The starting design is an antibody Fv modelled against an ATPase from Enterobacteriaceae, possibly a single domain of it, and it sits across several target strands and their adjoining loops. All structures and binding effects described here are computed, and none has been measured.

Target sequence: MHQSGSVSLCRSAISVLVATALYSPIALASTVEYGETVDGVGLEKDIQLVYGTANNTKINPGGEQHIKEFGVSSNTEINGGYQYIEMNGTAEYSVLNDGYQIVQMGGAVNQTTLNNGVLQVYGARLAP

Starting design: VH: QVQLVQSGAEVKKPGASVKVSCKGSGYDFIYSTIHWVRQAPGQRLEWIGEINLHGGITKYNQKFKGRVTLTVDISASTAYMELSSLRSEDTAVYYCARIPVGSEVAIWGQGTLVTVSS VL: DVVMTQSPLSLPVTPGEPASISCRSSQSLLYRNGYNFLNWYLQKPGQSPQLLIYGASNRASGVPDRFSGSGSGTDFTLKISRVEAEDVGVYYCMQKLHKPPTFGQGTKVEIK

Folding the sequences together gives this model.
Amino acid sequence: MHQSGSVSLCRSAISVLVATALYSPIALASTVEYGETVDGVGLEKDIQLVYGTANNTKINPGGEQHIKEFGVSSNTEINGGYQYIEMNGTAEYSVLNDGYQIVQMGGAVNQTTLNNGVLQVYGARLAP
Amino acid sequence: QVQLVQSGAEVKKPGASVKVSCKGSGYDFIYSTIHWVRQAPGQRLEWIGEINLHGGITKYNQKFKGRVTLTVDISASTAYMELSSLRSEDTAVYYCARIPVGSEVAIWGQGTLVTVSS
Amino acid sequence: DVVMTQSPLSLPVTPGEPASISCRSSQSLLYRNGYNFLNWYLQKPGQSPQLLIYGASNRASGVPDRFSGSGSGTDFTLKISRVEAEDVGVYYCMQKLHKPPTFGQGTKVEIK
């Protein structure tokens, strides 16, 4: 049984400051809505929320991809930064070269290639 | 069991602002999206907007454009909704909620009555 | 905005009898993965809404099996096979596929 909650997860916790600024730069965050597909996005100091489909995303240091419910990422390259797979989200064919792939309770991953970096799984139970 | 606890009822005059808090617990709170929904007396439920707590990313119902601001204080595990330029038709019970898709569980706060009267 | 239309808006029932509530959506709620983005909620008097059905037909945890949902695309139905006293309240359908998420008008179920 793999250990959940490894030290590397919690200590690098999100330092996103809750700023009271009225303007959030759209370039710092983007959303792939249900029914939308994006391809080839690079994430550096950006956050991508994926309800729809994201293909061929590169997650570089400072970047984050959050796979939301029914969201799908395919062929994501993690080169430092974070991929979070939330409940009912799916990541397929990810390549982890550095950084983190974090599978939350109810998230699904398949065919991740682990070259380097940290894969963390919470609630390590197989979905029916 | 995760719960969402909201701040107490408020009475405001037209033109004022109100800020409602929604406190959650558990490590997974900061990775969730908090939705805000209101219900005026005798009316249907109405979605106000949402905030992804991890990045502070917001989406708003255009009906409320410019009058609503959603924020989060991660260290306090608390989301906030501020509604400005209040009118009498803003009198409603305001709810925060975690409304997942494809999941058998949804969690709603207890509701906050906001009354706007002269 | 996607309009959600419920019928009937008021439903007086005798305990032990069945009840049926219709919900129609102005746009299809069927997603490419076969999932229907349609939830049913019950708001009991003085309480917050509680989830009954998600995905048109899946009962939420702890919901009695007398509740069932059906339908796909634009037409959905909630059925209560035998209404009990604790089932009184207002039932809402909700869609979450199209932004903004929208709710039906509500169907008030009460004991006659």

Binder residues are marked HC (heavy chain) or LC (light chain) and numbered sequentially along each chain; unmarked residues are the target's. HC Asn52 and HC Ile57 rest against Leu49, HC His54 hydrogen-bonds to Glu64, and HC Val101 meets the loop bearing Glu69 and Phe70. Light-chain aromatics gather around Tyr34 and Phe70, while HC Lys59 and LC Lys99 form salt bridges with Glu33.

The first variant, LC p.Tyr35Phe, removes the hydroxyl from a CDR-L1 ring lying against Phe70. It ranks worse than the starting design. No reliable pose emerges, and since the hydroxyl had no evident partner, the contacts leave the loss unexplained.

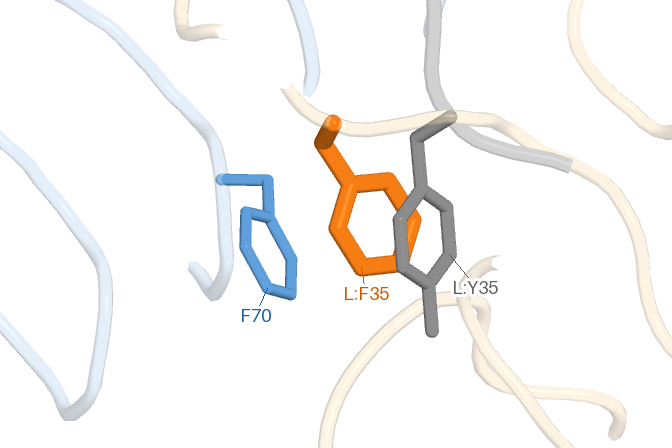
LC p.Tyr35Phe beside Phe70, with the old side chain in gray, the new one in orange and the target in blue. In every panel, a dashed line is a polar contact in that particular model; only those that persist from model to model count as bonds in the text.

HC p.Ile99Thr alters a CDR-H3 residue that has no lasting contact with the target. The variant scores far below the starting design and cannot be placed with confidence. Isoleucine may support the loop from within in a way that the smaller, more polar threonine cannot.

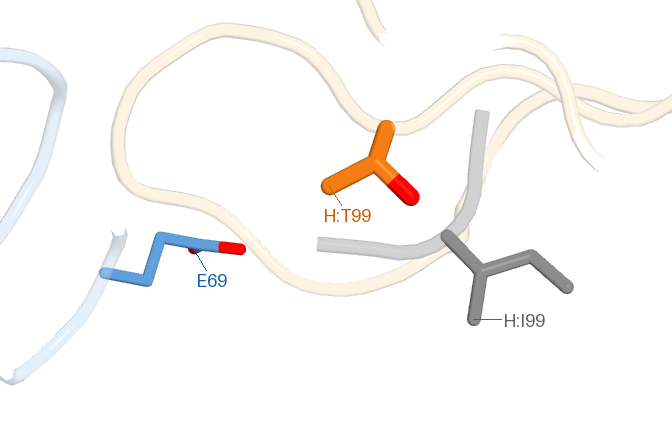
HC p.Ile99Thr near Glu69, overlaid on the earlier design's pose.

LC p.Tyr35Trp puts a larger ring in place of the tyrosine against Phe70. It ranks higher and becomes the running best. Tryptophan keeps the Phe70 contact, and HC Gly102 gains a backbone hydrogen bond to Glu69. The indole probably offers a broader packing surface and, unlike phenylalanine, retains a polar group.

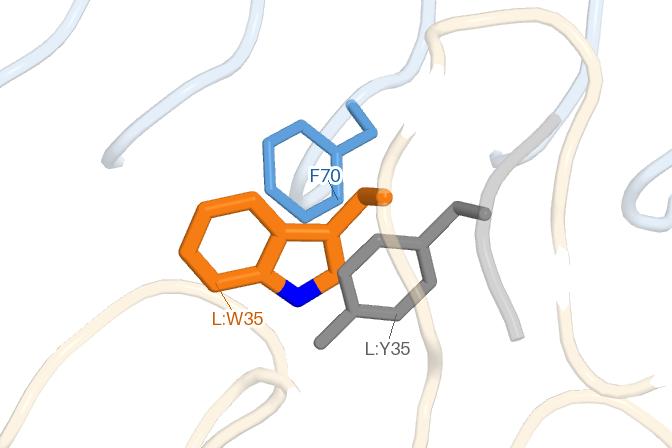
LC p.Tyr35Trp beside Phe70.

In CDR-H3, HC p.Ser103Arg replaces a serine that only grazes Glu69, Met87 and Asn88. The substitution is predicted to be severely damaging, and the pose becomes uncertain. Despite the nearby acid, arginine may be too long for this spot.

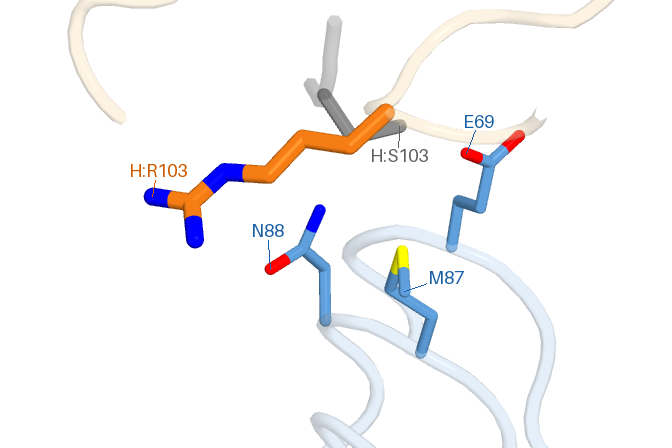
HC p.Ser103Arg with Glu69, Met87 and Asn88.

Next door, HC p.Gly102Tyr adds a ring where glycine makes backbone hydrogen bonds to Glu69 and Asn88. This variant ranks far lower than the running best. It has no dependable pose, but those bonds plausibly need a close approach or a backbone shape that a bulky residue prevents.

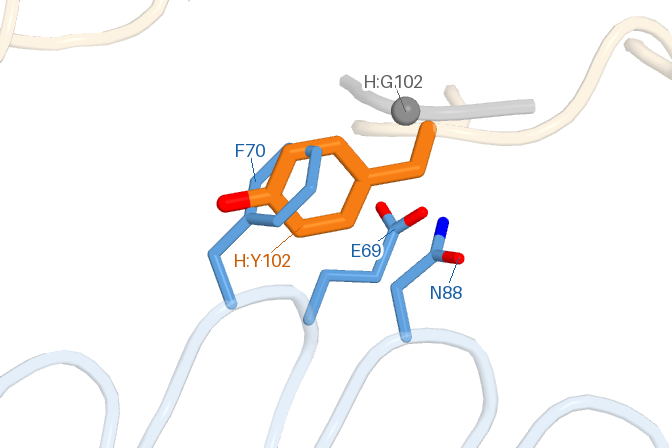
HC p.Gly102Tyr with Glu69, Phe70 and Asn88, overlaid on the earlier pose.

HC p.Ile57Phe changes the CDR-H2 residue nestled against Ala29, Ile47 and Leu49. It ranks much worse, with no convincing placement on the target. A rigid, flat ring may fit this aliphatic patch less well than a branched chain.

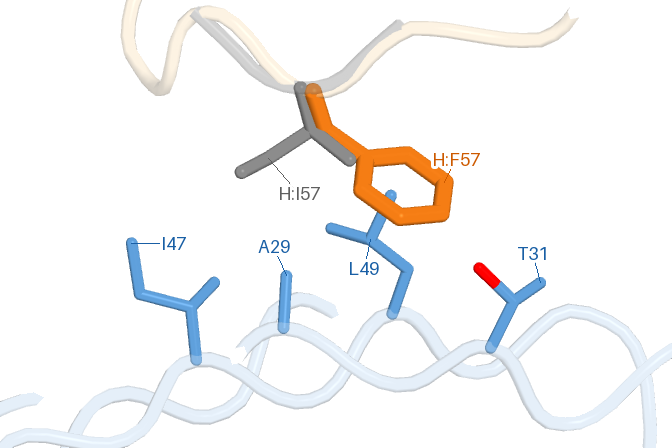
HC p.Ile57Phe with Ala29, Thr31, Ile47 and Leu49, overlaid on the earlier pose.

In the same loop, HC p.Gly55Asn replaces a glycine that just brushes Ile47. The result scores far below the running best, and its binding mode is unresolved. Glycine may be needed for the turn, or there may be little room for a side chain.

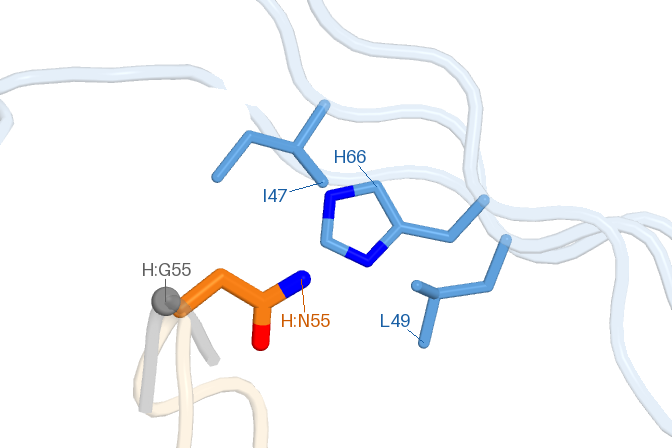
HC p.Gly55Asn with Ile47, Leu49 and His66, overlaid on the earlier pose.

HC p.Ile57Ser exchanges the isoleucine on Ala29, Ile47 and Leu49 for a small polar residue. It is predicted to be highly damaging and yields no trustworthy pose. Serine presumably leaves the nonpolar patch poorly covered.

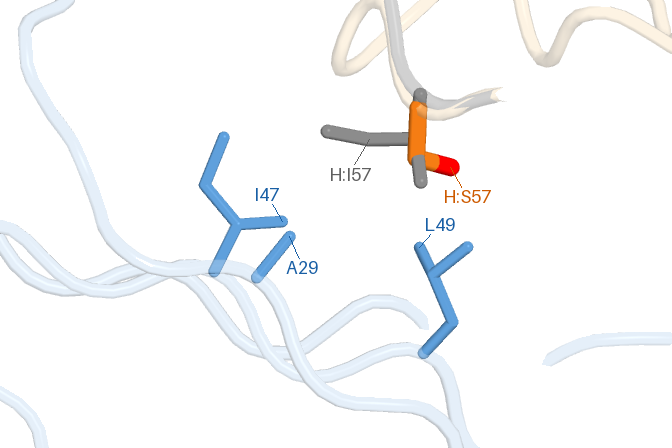
HC p.Ile57Ser with Ala29, Ile47 and Leu49, overlaid on the earlier pose.

HC p.Tyr27Val shrinks a CDR-H1 residue in marginal contact with Ile14. It ranks about level with the running best and is not kept. Valine makes no persistent target contact, which suggests that this position contributes little to recognition.

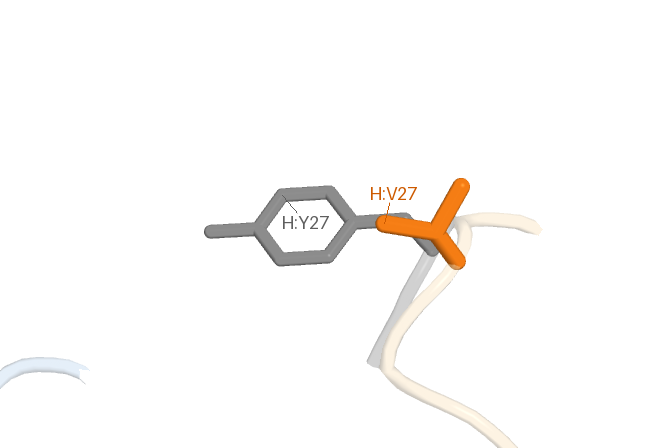
HC p.Tyr27Val, with the old binder overlaid on the new pose and no target residue close enough to draw.

LC p.Tyr31Val replaces a CDR-L1 tyrosine that lies over Tyr34 and Gly35 and hydrogen-bonds to the Gly35 backbone. The variant ranks far worse and cannot be positioned reliably. Valine has neither the reach of the ring nor its hydroxyl, so both interactions are probably lost.

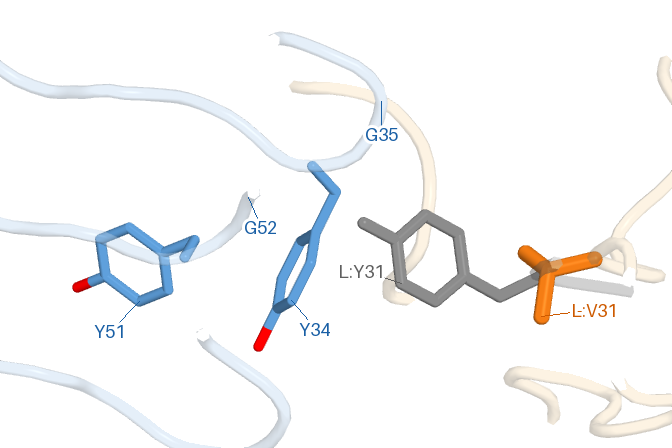
LC p.Tyr31Val with Tyr34, Gly35, Tyr51 and Gly52, overlaid on the earlier pose.

HC p.Asn52Phe swaps the CDR-H2 amide resting on Leu49 for an aromatic ring. It scores above the running best and is carried forward with LC Trp35. Phenylalanine touches both Leu49 and His66. HC Tyr31 also gains contact with His66, while HC His54 gives up its packing against His66 and Tyr84. A nonpolar ring likely suits the leucine and the face of the histidine better than a short amide does.

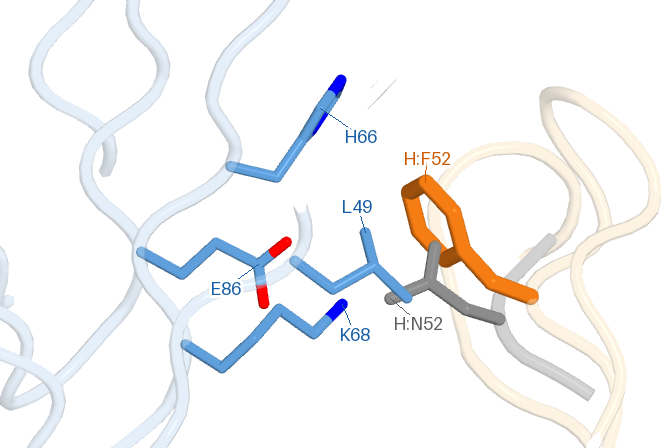
HC p.Asn52Phe with Leu49, His66, Lys68 and Glu86.

HC p.Ile57Met puts an unbranched chain where isoleucine now touches Ile47 and Leu49. It ranks much lower. Methionine reaches both residues and Ala29 as well, so the contacts alone do not explain the drop. Taken with phenylalanine and serine, it suggests that the site favors isoleucine's compact, branched shape.

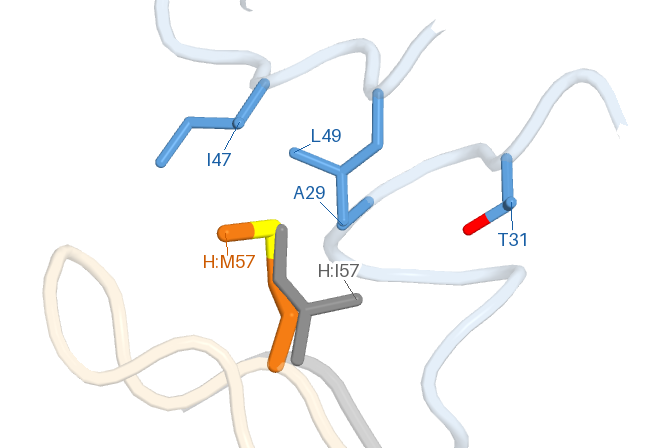
HC p.Ile57Met with Ala29, Thr31, Ile47 and Leu49.

HC p.Thr33Asp introduces a negative charge in CDR-H1, where threonine lightly touches Tyr51 and Lys68. The substitution is predicted to be advantageous and joins the running best. Aspartate forms a salt bridge with Lys68, which apparently outweighs the like charge of nearby Glu86. Elsewhere, HC Lys59 loses its salt bridge to Glu33, and LC Lys99 adds packing against that glutamate.

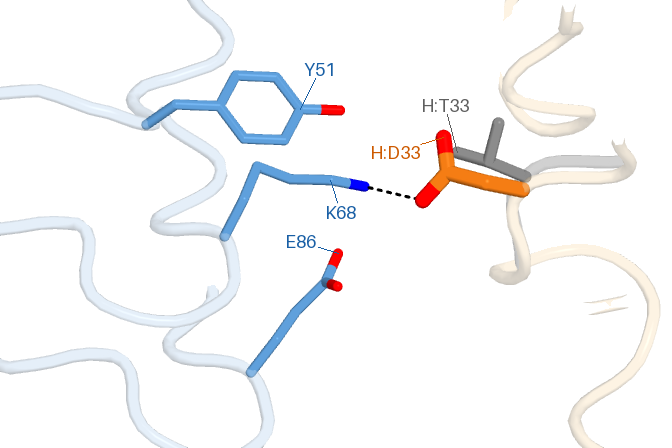
HC p.Thr33Asp with Tyr51, Lys68 and Glu86.

LC p.Phe37Val removes a CDR-L1 ring that contacts both Tyr34 and Phe70. This variant scores below the running best. Valine makes no steady target contact, although LC Tyr31 picks up Phe70 and a hydrogen bond to the Tyr51 backbone, and LC Arg32 bonds to the Gly52 backbone. These gains seem not to repay the gap in the aromatic cluster.

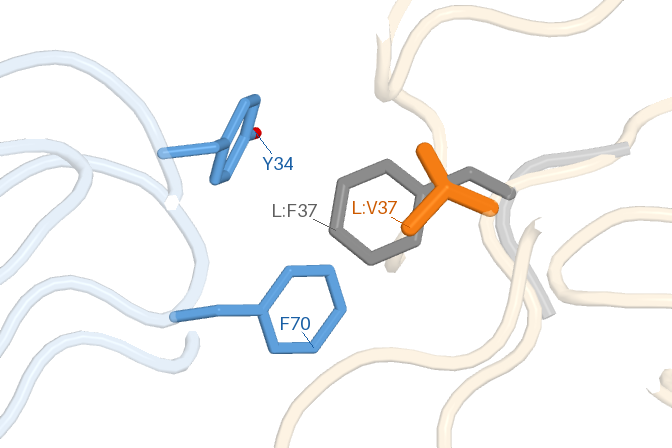
LC p.Phe37Val with Tyr34 and Phe70.

HC p.Val101Arg changes the CDR-H3 valine that sits against Glu69 and Phe70 and makes a backbone hydrogen bond to Glu69. It ranks far worse. Arginine lies against Tyr34 and Tyr51 instead, and HC Gly102 loses its bond to Asn88. HC Asp33 bonds to Tyr51, HC Glu104 replaces it near Glu86, and HC Lys59 regains its salt bridge. The loosened hold on the Glu69 and Asn88 loops is the likely cost.

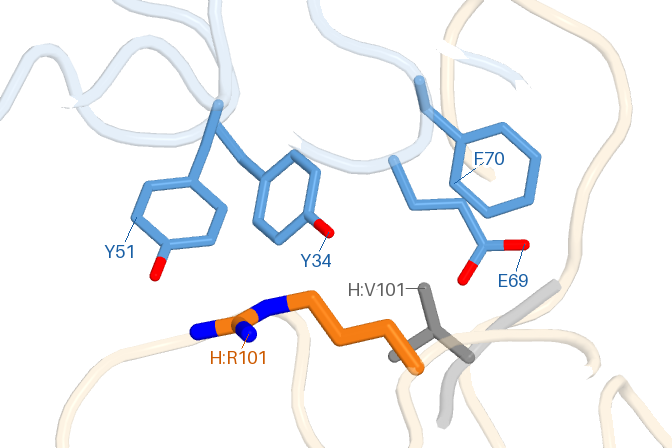
HC p.Val101Arg with Tyr34, Tyr51, Glu69 and Phe70.

HC p.Val101Tyr replaces the same valine on Glu69 and Phe70 with an aromatic residue. It is predicted to be strongly damaging. The backbone bond to Glu69 survives, but the side chain again shifts to Tyr34 and Tyr51, and the bond from HC Gly102 to Asn88 again disappears. HC Lys59 trades Thr31 packing for the Glu33 salt bridge. Because a charged and a neutral replacement fare alike, excess size is the probable cause.

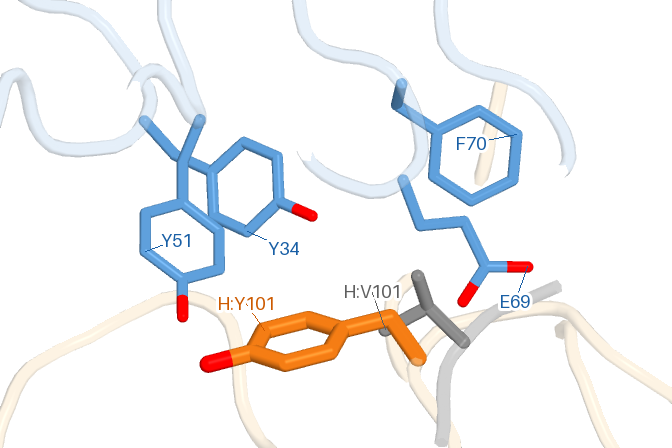
HC p.Val101Tyr with Tyr34, Tyr51, Glu69 and Phe70.

HC p.Tyr31Leu replaces a CDR-H1 ring that now leans on Tyr84. The substitution is predicted to be tolerated, ranking about the same, and is not adopted. Leucine only skims Ala21, Glu86 and Gln104, so the Tyr84 contact appears dispensable.

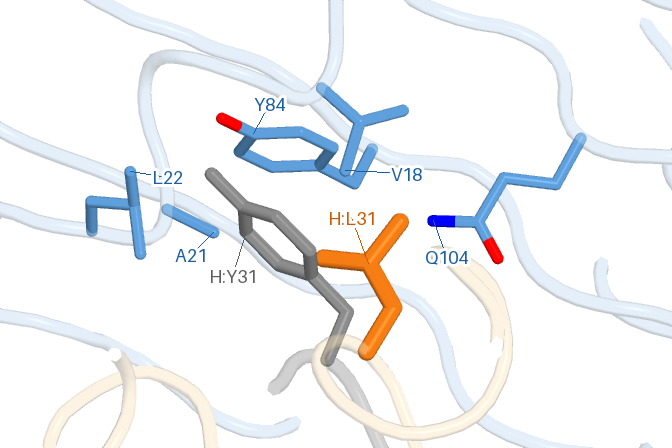
HC p.Tyr31Leu with Val18, Ala21, Leu22, Tyr84 and Gln104.

The best design overall is LC p.Tyr35Trp + HC p.Asn52Phe + HC p.Thr33Asp. It ranks far higher than the starting design, and its interface is predicted with confidence.

Final design: VH: QVQLVQSGAEVKKPGASVKVSCKGSGYDFIYSDIHWVRQAPGQRLEWIGEIFLHGGITKYNQKFKGRVTLTVDISASTAYMELSSLRSEDTAVYYCARIPVGSEVAIWGQGTLVTVSS VL: DVVMTQSPLSLPVTPGEPASISCRSSQSLLYRNGWNFLNWYLQKPGQSPQLLIYGASNRASGVPDRFSGSGSGTDFTLKISRVEAEDVGVYYCMQKLHKPPTFGQGTKVEIK

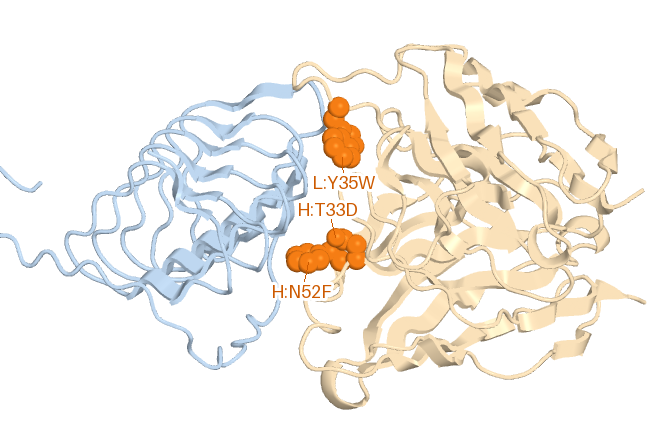
The final complex, with the target in pale blue, the binder in pale orange and the substituted side chains as orange spheres.

Against this target, the predictions favor aromatic cover for Tyr34 and Phe70: tryptophan at LC 35, phenylalanine at LC 37, and a tyrosine at LC 31 that also bonds to the Gly35 backbone. On the strands they favor phenylalanine at HC 52, spanning Leu49 and His66, and isoleucine at HC 57, against Ala29, Ile47 and Leu49. Aspartate is preferred at HC 33, where it pairs with Lys68. CDR-H3 fares best with compact valine, glycine and serine at HC 101 to 103, which lie close to Glu69, Phe70, Met87 and Asn88. HC 27 and HC 31 each accept an aliphatic replacement. The predictions disfavor adding bulk at HC 101 to 103, trimming the light-chain aromatics, reshaping HC Ile57, and disturbing HC Gly55 or HC Ile99, which may shape their loops despite having little or no contact with the target.